User: The target is mini-ribonuclease 3 from Cyanophyceae, possibly a single domain of it: MTLSDTQLRSLSPLALAYIGDAVYELFVRSCYLVPPQRVQAYHRQVVSQVRAEQQAHYLELLRPHLTQAEEEITRRGRNAAPKRRQRAQPADYQQATALEALMGYLYLTDSQRLVEVLSYLPLNEEAP
The starting binder is an antibody Fv: VH: EVQLQESGPSLVKPSQTLSLTCSVTGDSNKNGLRSWIRKFPGNKLEYMGYILAPILTSYHPSLKSRISITRDTSKNQYYLQLNSVTTEDTATYYCASGALAVWGAGTTVTVSS VL: DIVLTQSPATLSVTPGDSVSLSCRASQSIKDKVHWYQQKSHESPRLLIKYTTTLESGIPSRFSGSGSGTDFTLSINSVETEDFGMYFCQQSSSSPQTFGGGTKLEIK

Backbone model:
């Protein structure tokens, strides 16, 4: 999908985060799809990767790899996050919204860069 | 430090299938981006395709009908299969990790009768 | 496919010279140009990503510039270890493509 600069600028950070949530979840689900598991175990692994605390952590891991334009998108997503949805950890929800806005932005503008950015995320457990 | 090593046959007959393995060490992210690139005689490089998770494969359009890139995360290995090879597929084949930041040593494959 | 045209095909220089290698794209690739070095009997080595960003461990005598369709890799004061092939690559559009290369050789 290719948007003009004008169309892209007309999209709110929350709209970017909305589509980015779907992009991120699709990626996470595909990472745990094979080998087949019981659906309860599959669900549990996916949930562990899509909750706000984990997304906030992943955004921090990504930060050294981000361009200036990508950092700006994360800042806009963080600033647009609904404050009243925050319970115990409002910073995590803001950072999760920032990650999702980044995913949505890249999905719409640069699919090769989206693939690269997703590749930095260590979704599998690495310890025994 | 991430290290990649290609393995497979050095000689394949026309019309057969070329099968190569990329073994990865030093990378704890077993779902990372993995690519195959080849270098033809005369120093021409071609990006053949990549795999990132089972649903995110992408192949060069000229190869799409005969290429397959797969992986086995339990072995941290990635595979190239190229069907119906001709002498024009003679090249040095590289696997690479990330956005081509780390490359394997390369393996030369000759397609000849 | 986006075609990358590198020039010159061969560049003969003396160590200590400063050089510029050209990469021209058939359409705008924004800043999505990456540069690789390949010495004889070695695999390619990433030098510069996204036009200007120097990869970790690469000497500061390498730099990149350009935008849109015209890109340059510059080497200030070429050293003997720098001789070899140089390739540009674009990641703006699928399929990703490489230039034909420039051979940097000793005069």
């Amino acid at each position: 999908m290719t948007l003009s600069d004008t169309q892209l600028r007309s999209l709110s950070p929350l709209a970017l985060a909305y589509i980015g949530d779907a992009v991120y979840e699709l990626f996470v689900r595909s990472c745990y799809l094979v080998p087949p598991q019981r659906v309860q175990a599959y669900h549990r692994q996916v949930v562990s990767q899509v909750r706000a605390e984990q997304q906030a952590h992943y955004l921090e891991l990504l930060r050294p790899h981000l361009t200036q334009a990508e950092e700006e998108i994360t800042r806009r997503g963080r600033n647009a996050a609904p404050k009243r949805r925050q319970r115990a950890q409002p910073a995590d929800y803001q950072q999760a919204t920032a990650l999702e806005a980044l995913m949505g932005y890249l999905y719409l503008t640069d699919s090769q860069r989206l693939v690269e950015v997703l590749s930095y995320l260590p979704l599998n457990e690495e310890a025994p | 430090e991430v290290q990649l090593q290609e393995s497979g046959p050095s000689l394949v007959k026309p019309s057969q299938t070329l099968s190569l393995t990329c073994s990865v060490t030093g990378d704890s992210n077993k779902n990372g981006l993995r690519s195959w690139i080849r270098k033809f005689p005369g120093n021409k490089l071609e990006y053949m395709g990549y795999i990132l998770a089972p649903i995110l494969t992408s192949y060069h359009p000229s190869l799409k009908s005969r290429i397959s890139i797969t992986r086995d995360t339990s072995k941290n290995q990635y595979y190239l299969q190229l069907n119906s090879v001709t002498t024009e597929d003679t090249a040095t084949y590289y696997c690479a990790s990330g956005a081509l930041a780390v490359w394997g040593a390369g393996t030369t494959v000759t397609v000849s009768s | 496919d986006i075609v990358l045209t590198q020039s010159p095909a061969t560049l003969s220089v003396t160590p200590g010279d400063s050089v510029s290698l050209s990469c021209r794209a058939s359409q705008s690739i924004k800043d999505k140009v990456h540069w690789y070095q390949q010495k004889s009997h070695e695999s390619p080595r990433l030098l510069i990503k996204y036009t200007t960003t120097l990869e970790s461990g690469i000497p500061s005598r390498f730099s990149g510039s350009g935008s849109g369709t015209d890109f340059t890799l510059s080497i200030n004061s070429v050293e003997t270890e720098d001789f070899g092939m140089y390739f540009c690559q674009q990641s703006s559009s699928s399929p990703q493509t490489f230039g034909g290369g420039t051979k940097l050789e000793i005069k």
Where do they meet?

Reply: On a helical surface around target F27, S30 and C31, together with Q112, V115, E116, S119 and nearby loops. H: and L: mark the binder's heavy and light chains, each numbered sequentially, and target residues have no prefix. H:L52 lies against F27, V115, L118 and S119, while the light chain meets polar D110, Q112 and E116. Every structure and binding effect here is computed, not measured.

User: The first round combines H:N31F and L:S94I. Is predicted binding up, down or flat?

Reply: Up. In CDR-H1, H:N31 touches only C31, whereas phenylalanine also reaches Y32 and L123, a largely nonpolar patch that plausibly suits a ring. In CDR-L3, isoleucine turns a glancing contact with Q112 into close packing, and the L:S91 backbone gains a hydrogen bond to Q112. Either swap could be responsible, and both enter the current lead.

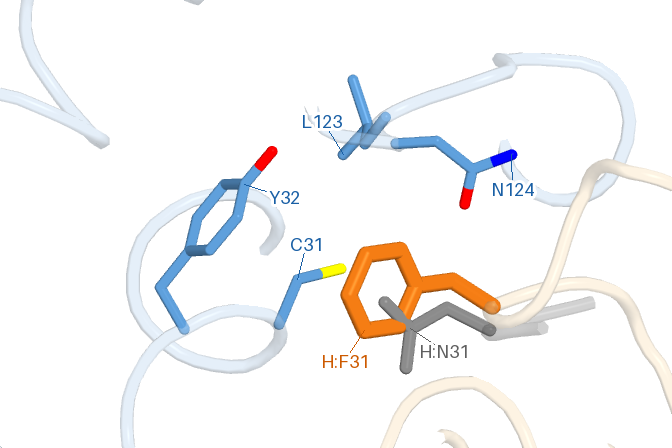
H:N31F beside target C31, Y32, L123 and N124, with the old side chain gray, the new one orange and the target blue. Dashes in these pictures mark polar contacts in a single prediction; the description keeps to bonds found in a majority of the models.

User: Should H:F31Y with H:Y50H be considered a downgrade from the current lead?

Reply: Yes, a predicted downgrade. Tyrosine keeps C31, Y32 and L123, and histidine in CDR-H2 keeps V115, so the contacts don't explain it. Both swaps may bring unwelcome polarity to nonpolar surfaces.

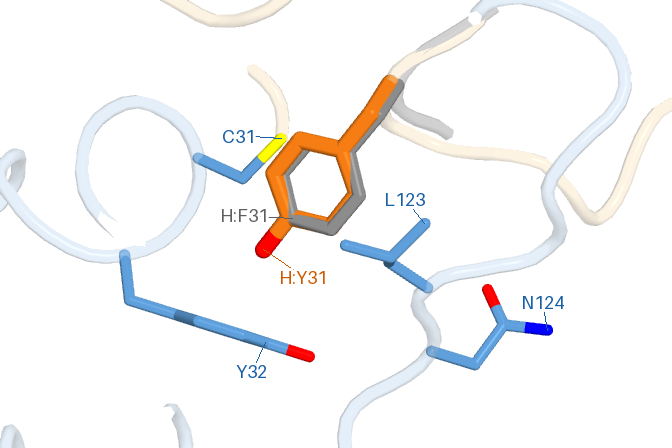
H:F31Y with target C31, Y32, L123 and N124.

User: How would you characterise the impact of H:G32Y and L:S93Y on the bound state?

Reply: It is strongly destabilised in the prediction. H:Y32 presses against S119, which glycine only grazes, but H:P54 loses C31. L:Y93 stays as marginal to Q112 as serine. A bulky ring replacing glycine may shift the heavy-chain loops, though the swaps cannot be separated.

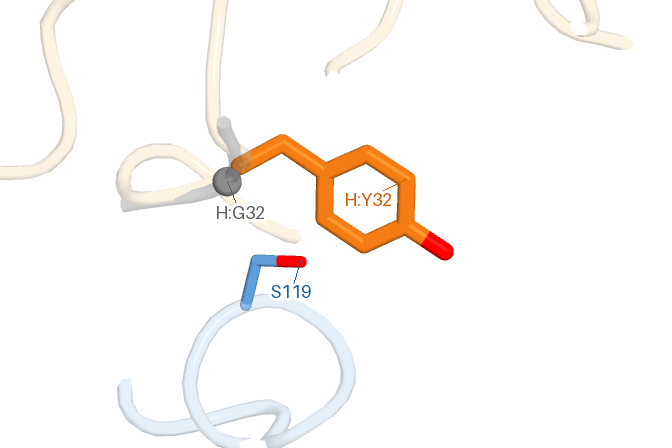
H:G32Y with target S119.

User: Up, down or flat: predicted binding after H:P54A?

Reply: Up. This CDR-H2 proline rests on C31 and V34. Alanine gives up V34, keeps C31 and forms a backbone-to-backbone hydrogen bond with S30, while H:A53 gains contact with F27 and S30. Removing proline frees a backbone NH and relaxes the loop, which probably helps it settle against the helix. The swap is carried forward.

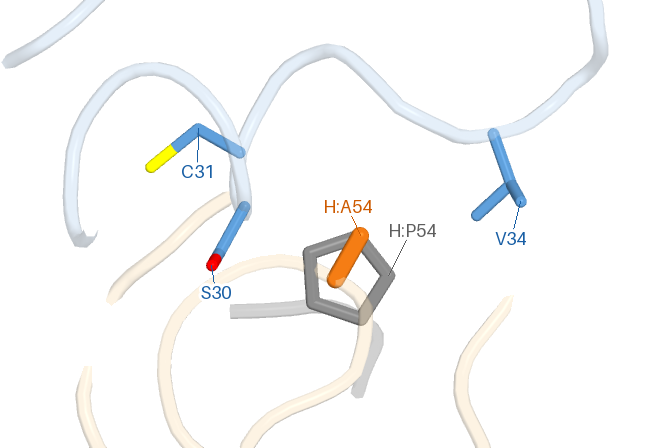
H:P54A with target S30, C31 and V34.

User: Is L:Y50L a step down from the current lead?

Reply: Yes, it is predicted to bind less well. The CDR-L2 tyrosine both leans on E116 and hydrogen-bonds to it. Leucine, shorter and without a hydroxyl, makes no lasting contact with the target, which likely accounts for the loss.

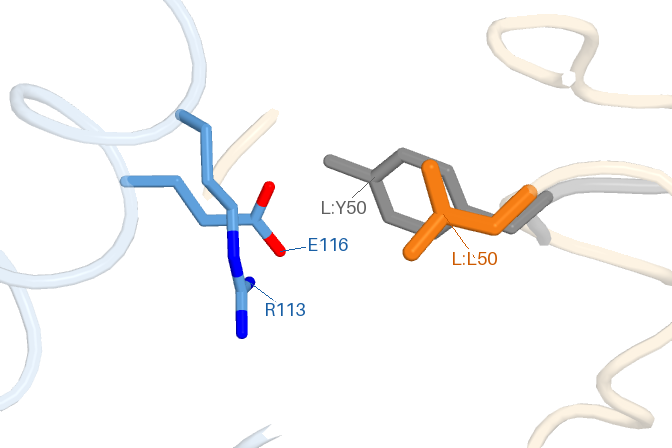
L:Y50L with target R113 and E116.

User: What do H:A53G and H:S58N do to the bound state?

Reply: They stabilise it, according to the prediction. H:A53 sits against F27, S30 and C31, while glycine only skims F27 and C31, and the H:A54 hydrogen bond to S30 disappears. Neither residue at H:58 holds a target contact. The contacts don't explain the gain, though glycine may let the loop adopt an easier shape. Both swaps join the current lead.

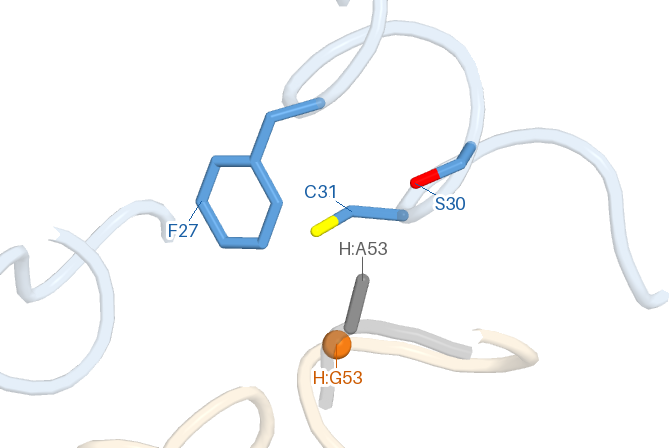
H:A53G with target F27, S30 and C31.

User: Where does predicted binding go with H:L33I and H:Y50F?

Reply: Down. In CDR-H1, H:L33 rests on V115, but isoleucine, which branches closer to the backbone, meets S119 instead. H:F50 keeps V115 without the tyrosine hydroxyl. Trading a nonpolar partner for serine could be costly, but either swap may contribute.

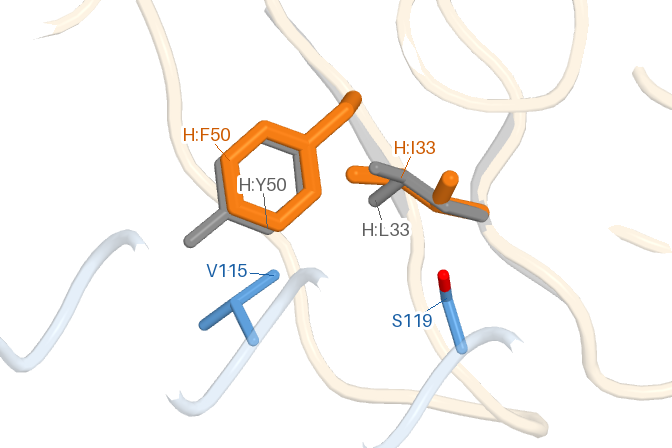
H:L33I and H:Y50F with target V115 and S119.

User: Would L:Y50R with L:S93F count as a downgrade?

Reply: Yes, in the prediction. Arginine replaces the tyrosine's hydrogen bond and packing with a salt bridge to E116, but brings its positive charge close to R113, where repulsion may offset the benefit. L:F93 loses serine's faint contact with Q112, and the L:S92 backbone loses its hydrogen bond there too.

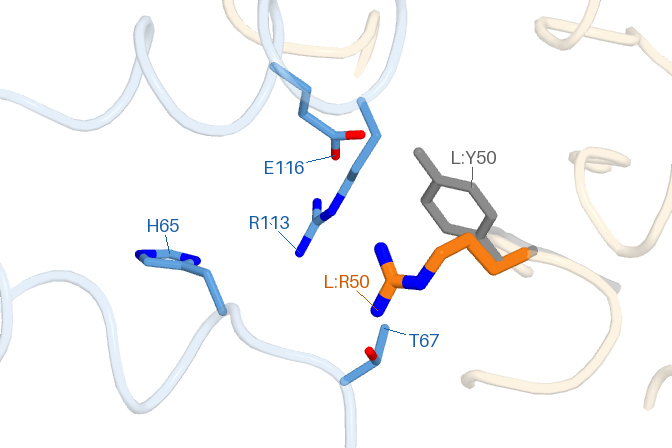
L:Y50R with target H65, T67, R113 and E116.

User: How does the bound state respond to H:L33I with H:L56S?

Reply: It is predicted to be much less stable. Isoleucine again leaves V115 for S119, and in CDR-H2 the small serine hardly reaches S30, which H:L56 covers. The drop exceeds that of the earlier H:L33I pairing, suggesting that the bulk of H:L56 matters.

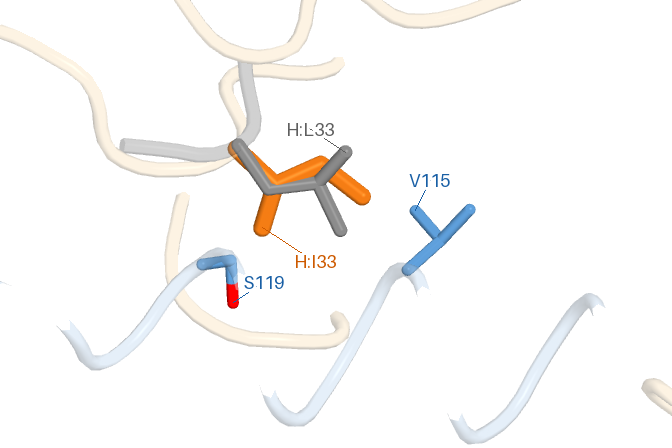
H:L33I with target V115 and S119.

User: Up, down or flat for H:I55Y?

Reply: Down, as modelled. Tyrosine keeps this CDR-H2 position's contact with S30 and adds target L33, but H:L52 loses L118. The larger ring may gain surface at the rim by pulling the loop away from a more valuable nonpolar contact.

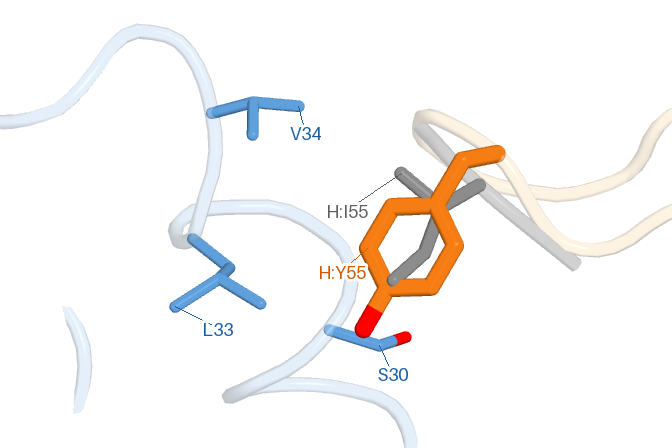
H:I55Y with target S30, L33 and V34.

User: Is H:L33N with L:K32R a downgrade from the current lead?

Reply: Yes, a computed downgrade. H:N33 still touches V115 and adds a backbone hydrogen bond to S119, and arginine in CDR-L1 preserves the lysine's salt bridge to D110. However, the L:S91 and L:S92 backbones both lose their hydrogen bonds to Q112. That loss, or a polar amide beside V115, could explain it.

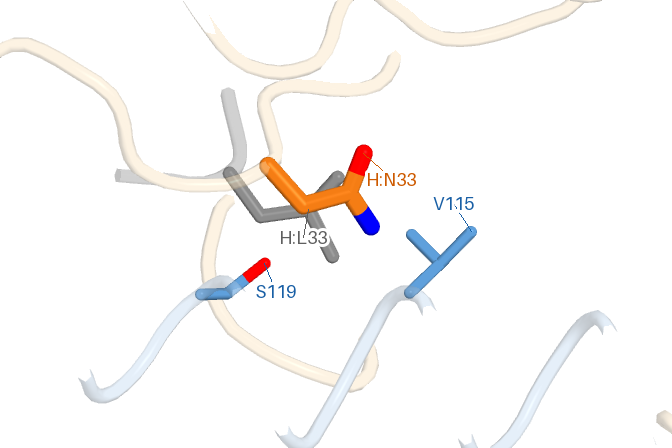
H:L33N with target V115 and S119.

User: How would you describe the effect of H:S28H and L:S91P on the bound state?

Reply: It is essentially unaltered in the prediction. In CDR-H1, histidine keeps the backbone hydrogen bond to N124. L:P91 and L:S92 no longer bond to Q112, but H:Y50 now does, and L:K32 adds packing against D110. Gains and losses may cancel, and the current lead stays.

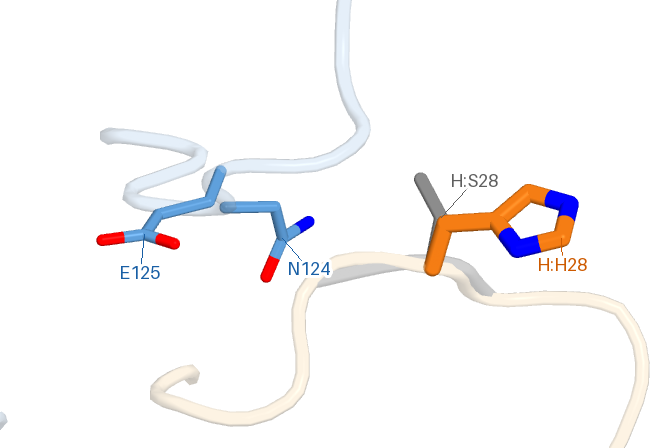
H:S28H with target N124 and E125.

User: Which way does H:I55T move predicted binding?

Reply: Down. Threonine only brushes S30 and V34, where isoleucine sits firmly on S30, and L:S92 loses its hydrogen bond to Q112. Since tyrosine also falls short, this position seems to suit a medium-sized nonpolar side chain.

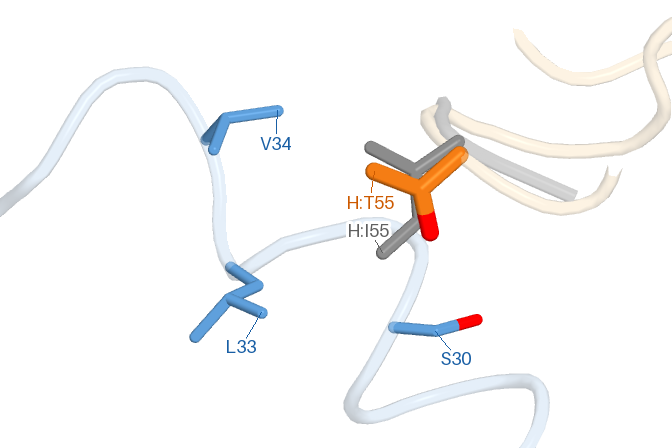
H:I55T with target S30, L33 and V34.

User: Should H:L33F be considered a downgrade?

Reply: Yes, a large predicted one. Phenylalanine keeps leucine's contact with V115 and adds S119, while L:S92 loses its hydrogen bond to Q112. The ring may be too big here, disturbing the fit as far away as the light chain.

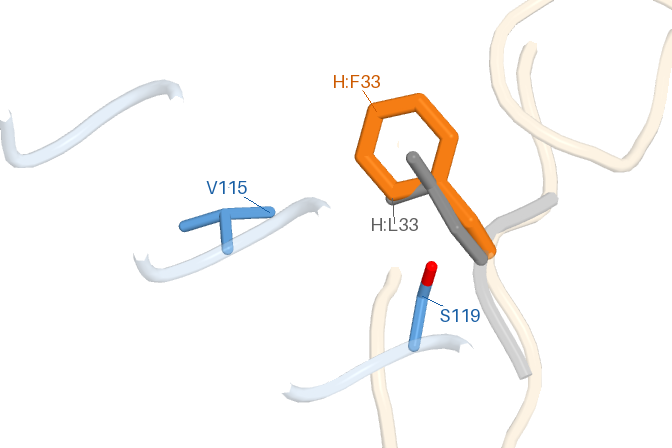
H:L33F with target V115 and S119.

User: What is the impact of H:N29F and H:Y50M on the bound state?

Reply: It is sharply destabilised, as computed. In CDR-H1, H:N29 hydrogen-bonds to the backbone of S119 and L121. Phenylalanine cannot, and lies against P122 instead. H:M50 keeps V115. Losing the amide's anchoring is the likelier cause, although neither swap is tested alone.

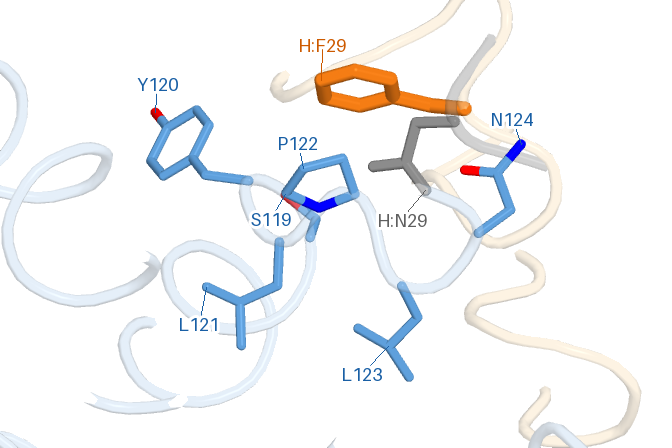
H:N29F with target S119, Y120, L121, P122, L123 and N124.

User: Up, down or flat after H:F31I and H:G53A?

Reply: Far down, by prediction. H:I31 keeps C31 and L123 but exchanges Y32 for N124. H:A53 regains F27, S30 and C31, yet H:L52 loses L118, H:A54 loses C31 and H:I55 loses S30. The restored methyl may prop CDR-H2 away from the helix, and the missing ring may add to the cost.

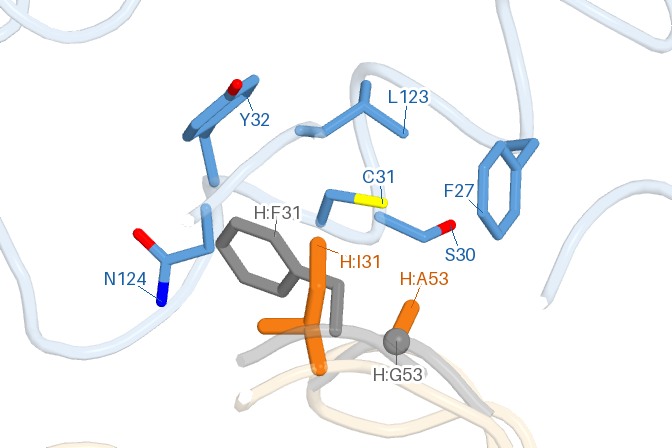
H:F31I and H:G53A with target F27, S30, C31, Y32, L123 and N124.

User: Which design comes out best?

Reply: The one carrying H:N31F, H:A53G, H:P54A, H:S58N and L:S94I. It is predicted to bind far better than the start, with a confidently modelled interface: VH: EVQLQESGPSLVKPSQTLSLTCSVTGDSNKFGLRSWIRKFPGNKLEYMGYILGAILTNYHPSLKSRISITRDTSKNQYYLQLNSVTTEDTATYYCASGALAVWGAGTTVTVSS VL: DIVLTQSPATLSVTPGDSVSLSCRASQSIKDKVHWYQQKSHESPRLLIKYTTTLESGIPSRFSGSGSGTDFTLSINSVETEDFGMYFCQQSSSIPQTFGGGTKLEIK

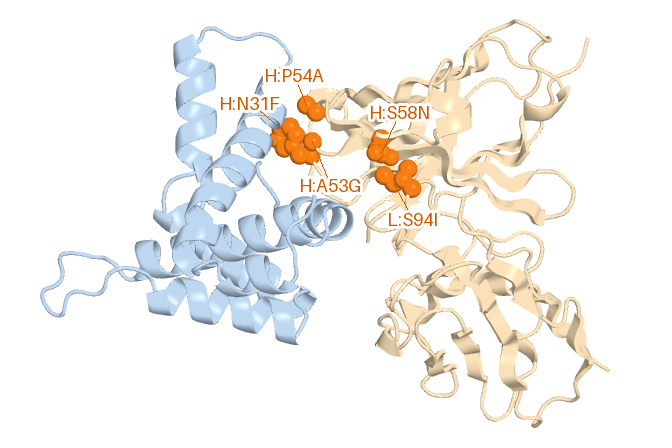
The whole final complex, with the target pale blue, the binder pale orange and side chains that differ from the start as orange spheres.

User: What does this target want from a binder?

Reply: The predictions favor closely fitted nonpolar side chains over its helices: H:F31 on C31, Y32 and L123, H:L33 and H:Y50 on V115, H:L52 among F27, V115, L118 and S119, and H:I55 and H:L56 on S30. Between them, small H:G53 and H:A54 appear to let CDR-H2 settle.

Around that core, they favor specific polar partners: the H:N29 amide for the S119 and L121 backbone, L:Y50 for E116, a positive charge at L:32 for D110, and the CDR-L3 backbone for Q112, though that last pairing seems replaceable.

The clearest things to avoid, from single swaps, are a ring at H:33, proline at H:54, tyrosine or threonine at H:55, and leucine at L:50. Paired swaps also caution against bulk at H:32, shrinking H:56, removing the H:29 amide and placing positive charge near R113. An added contact is often no gain in these predictions when existing ones are lost with it.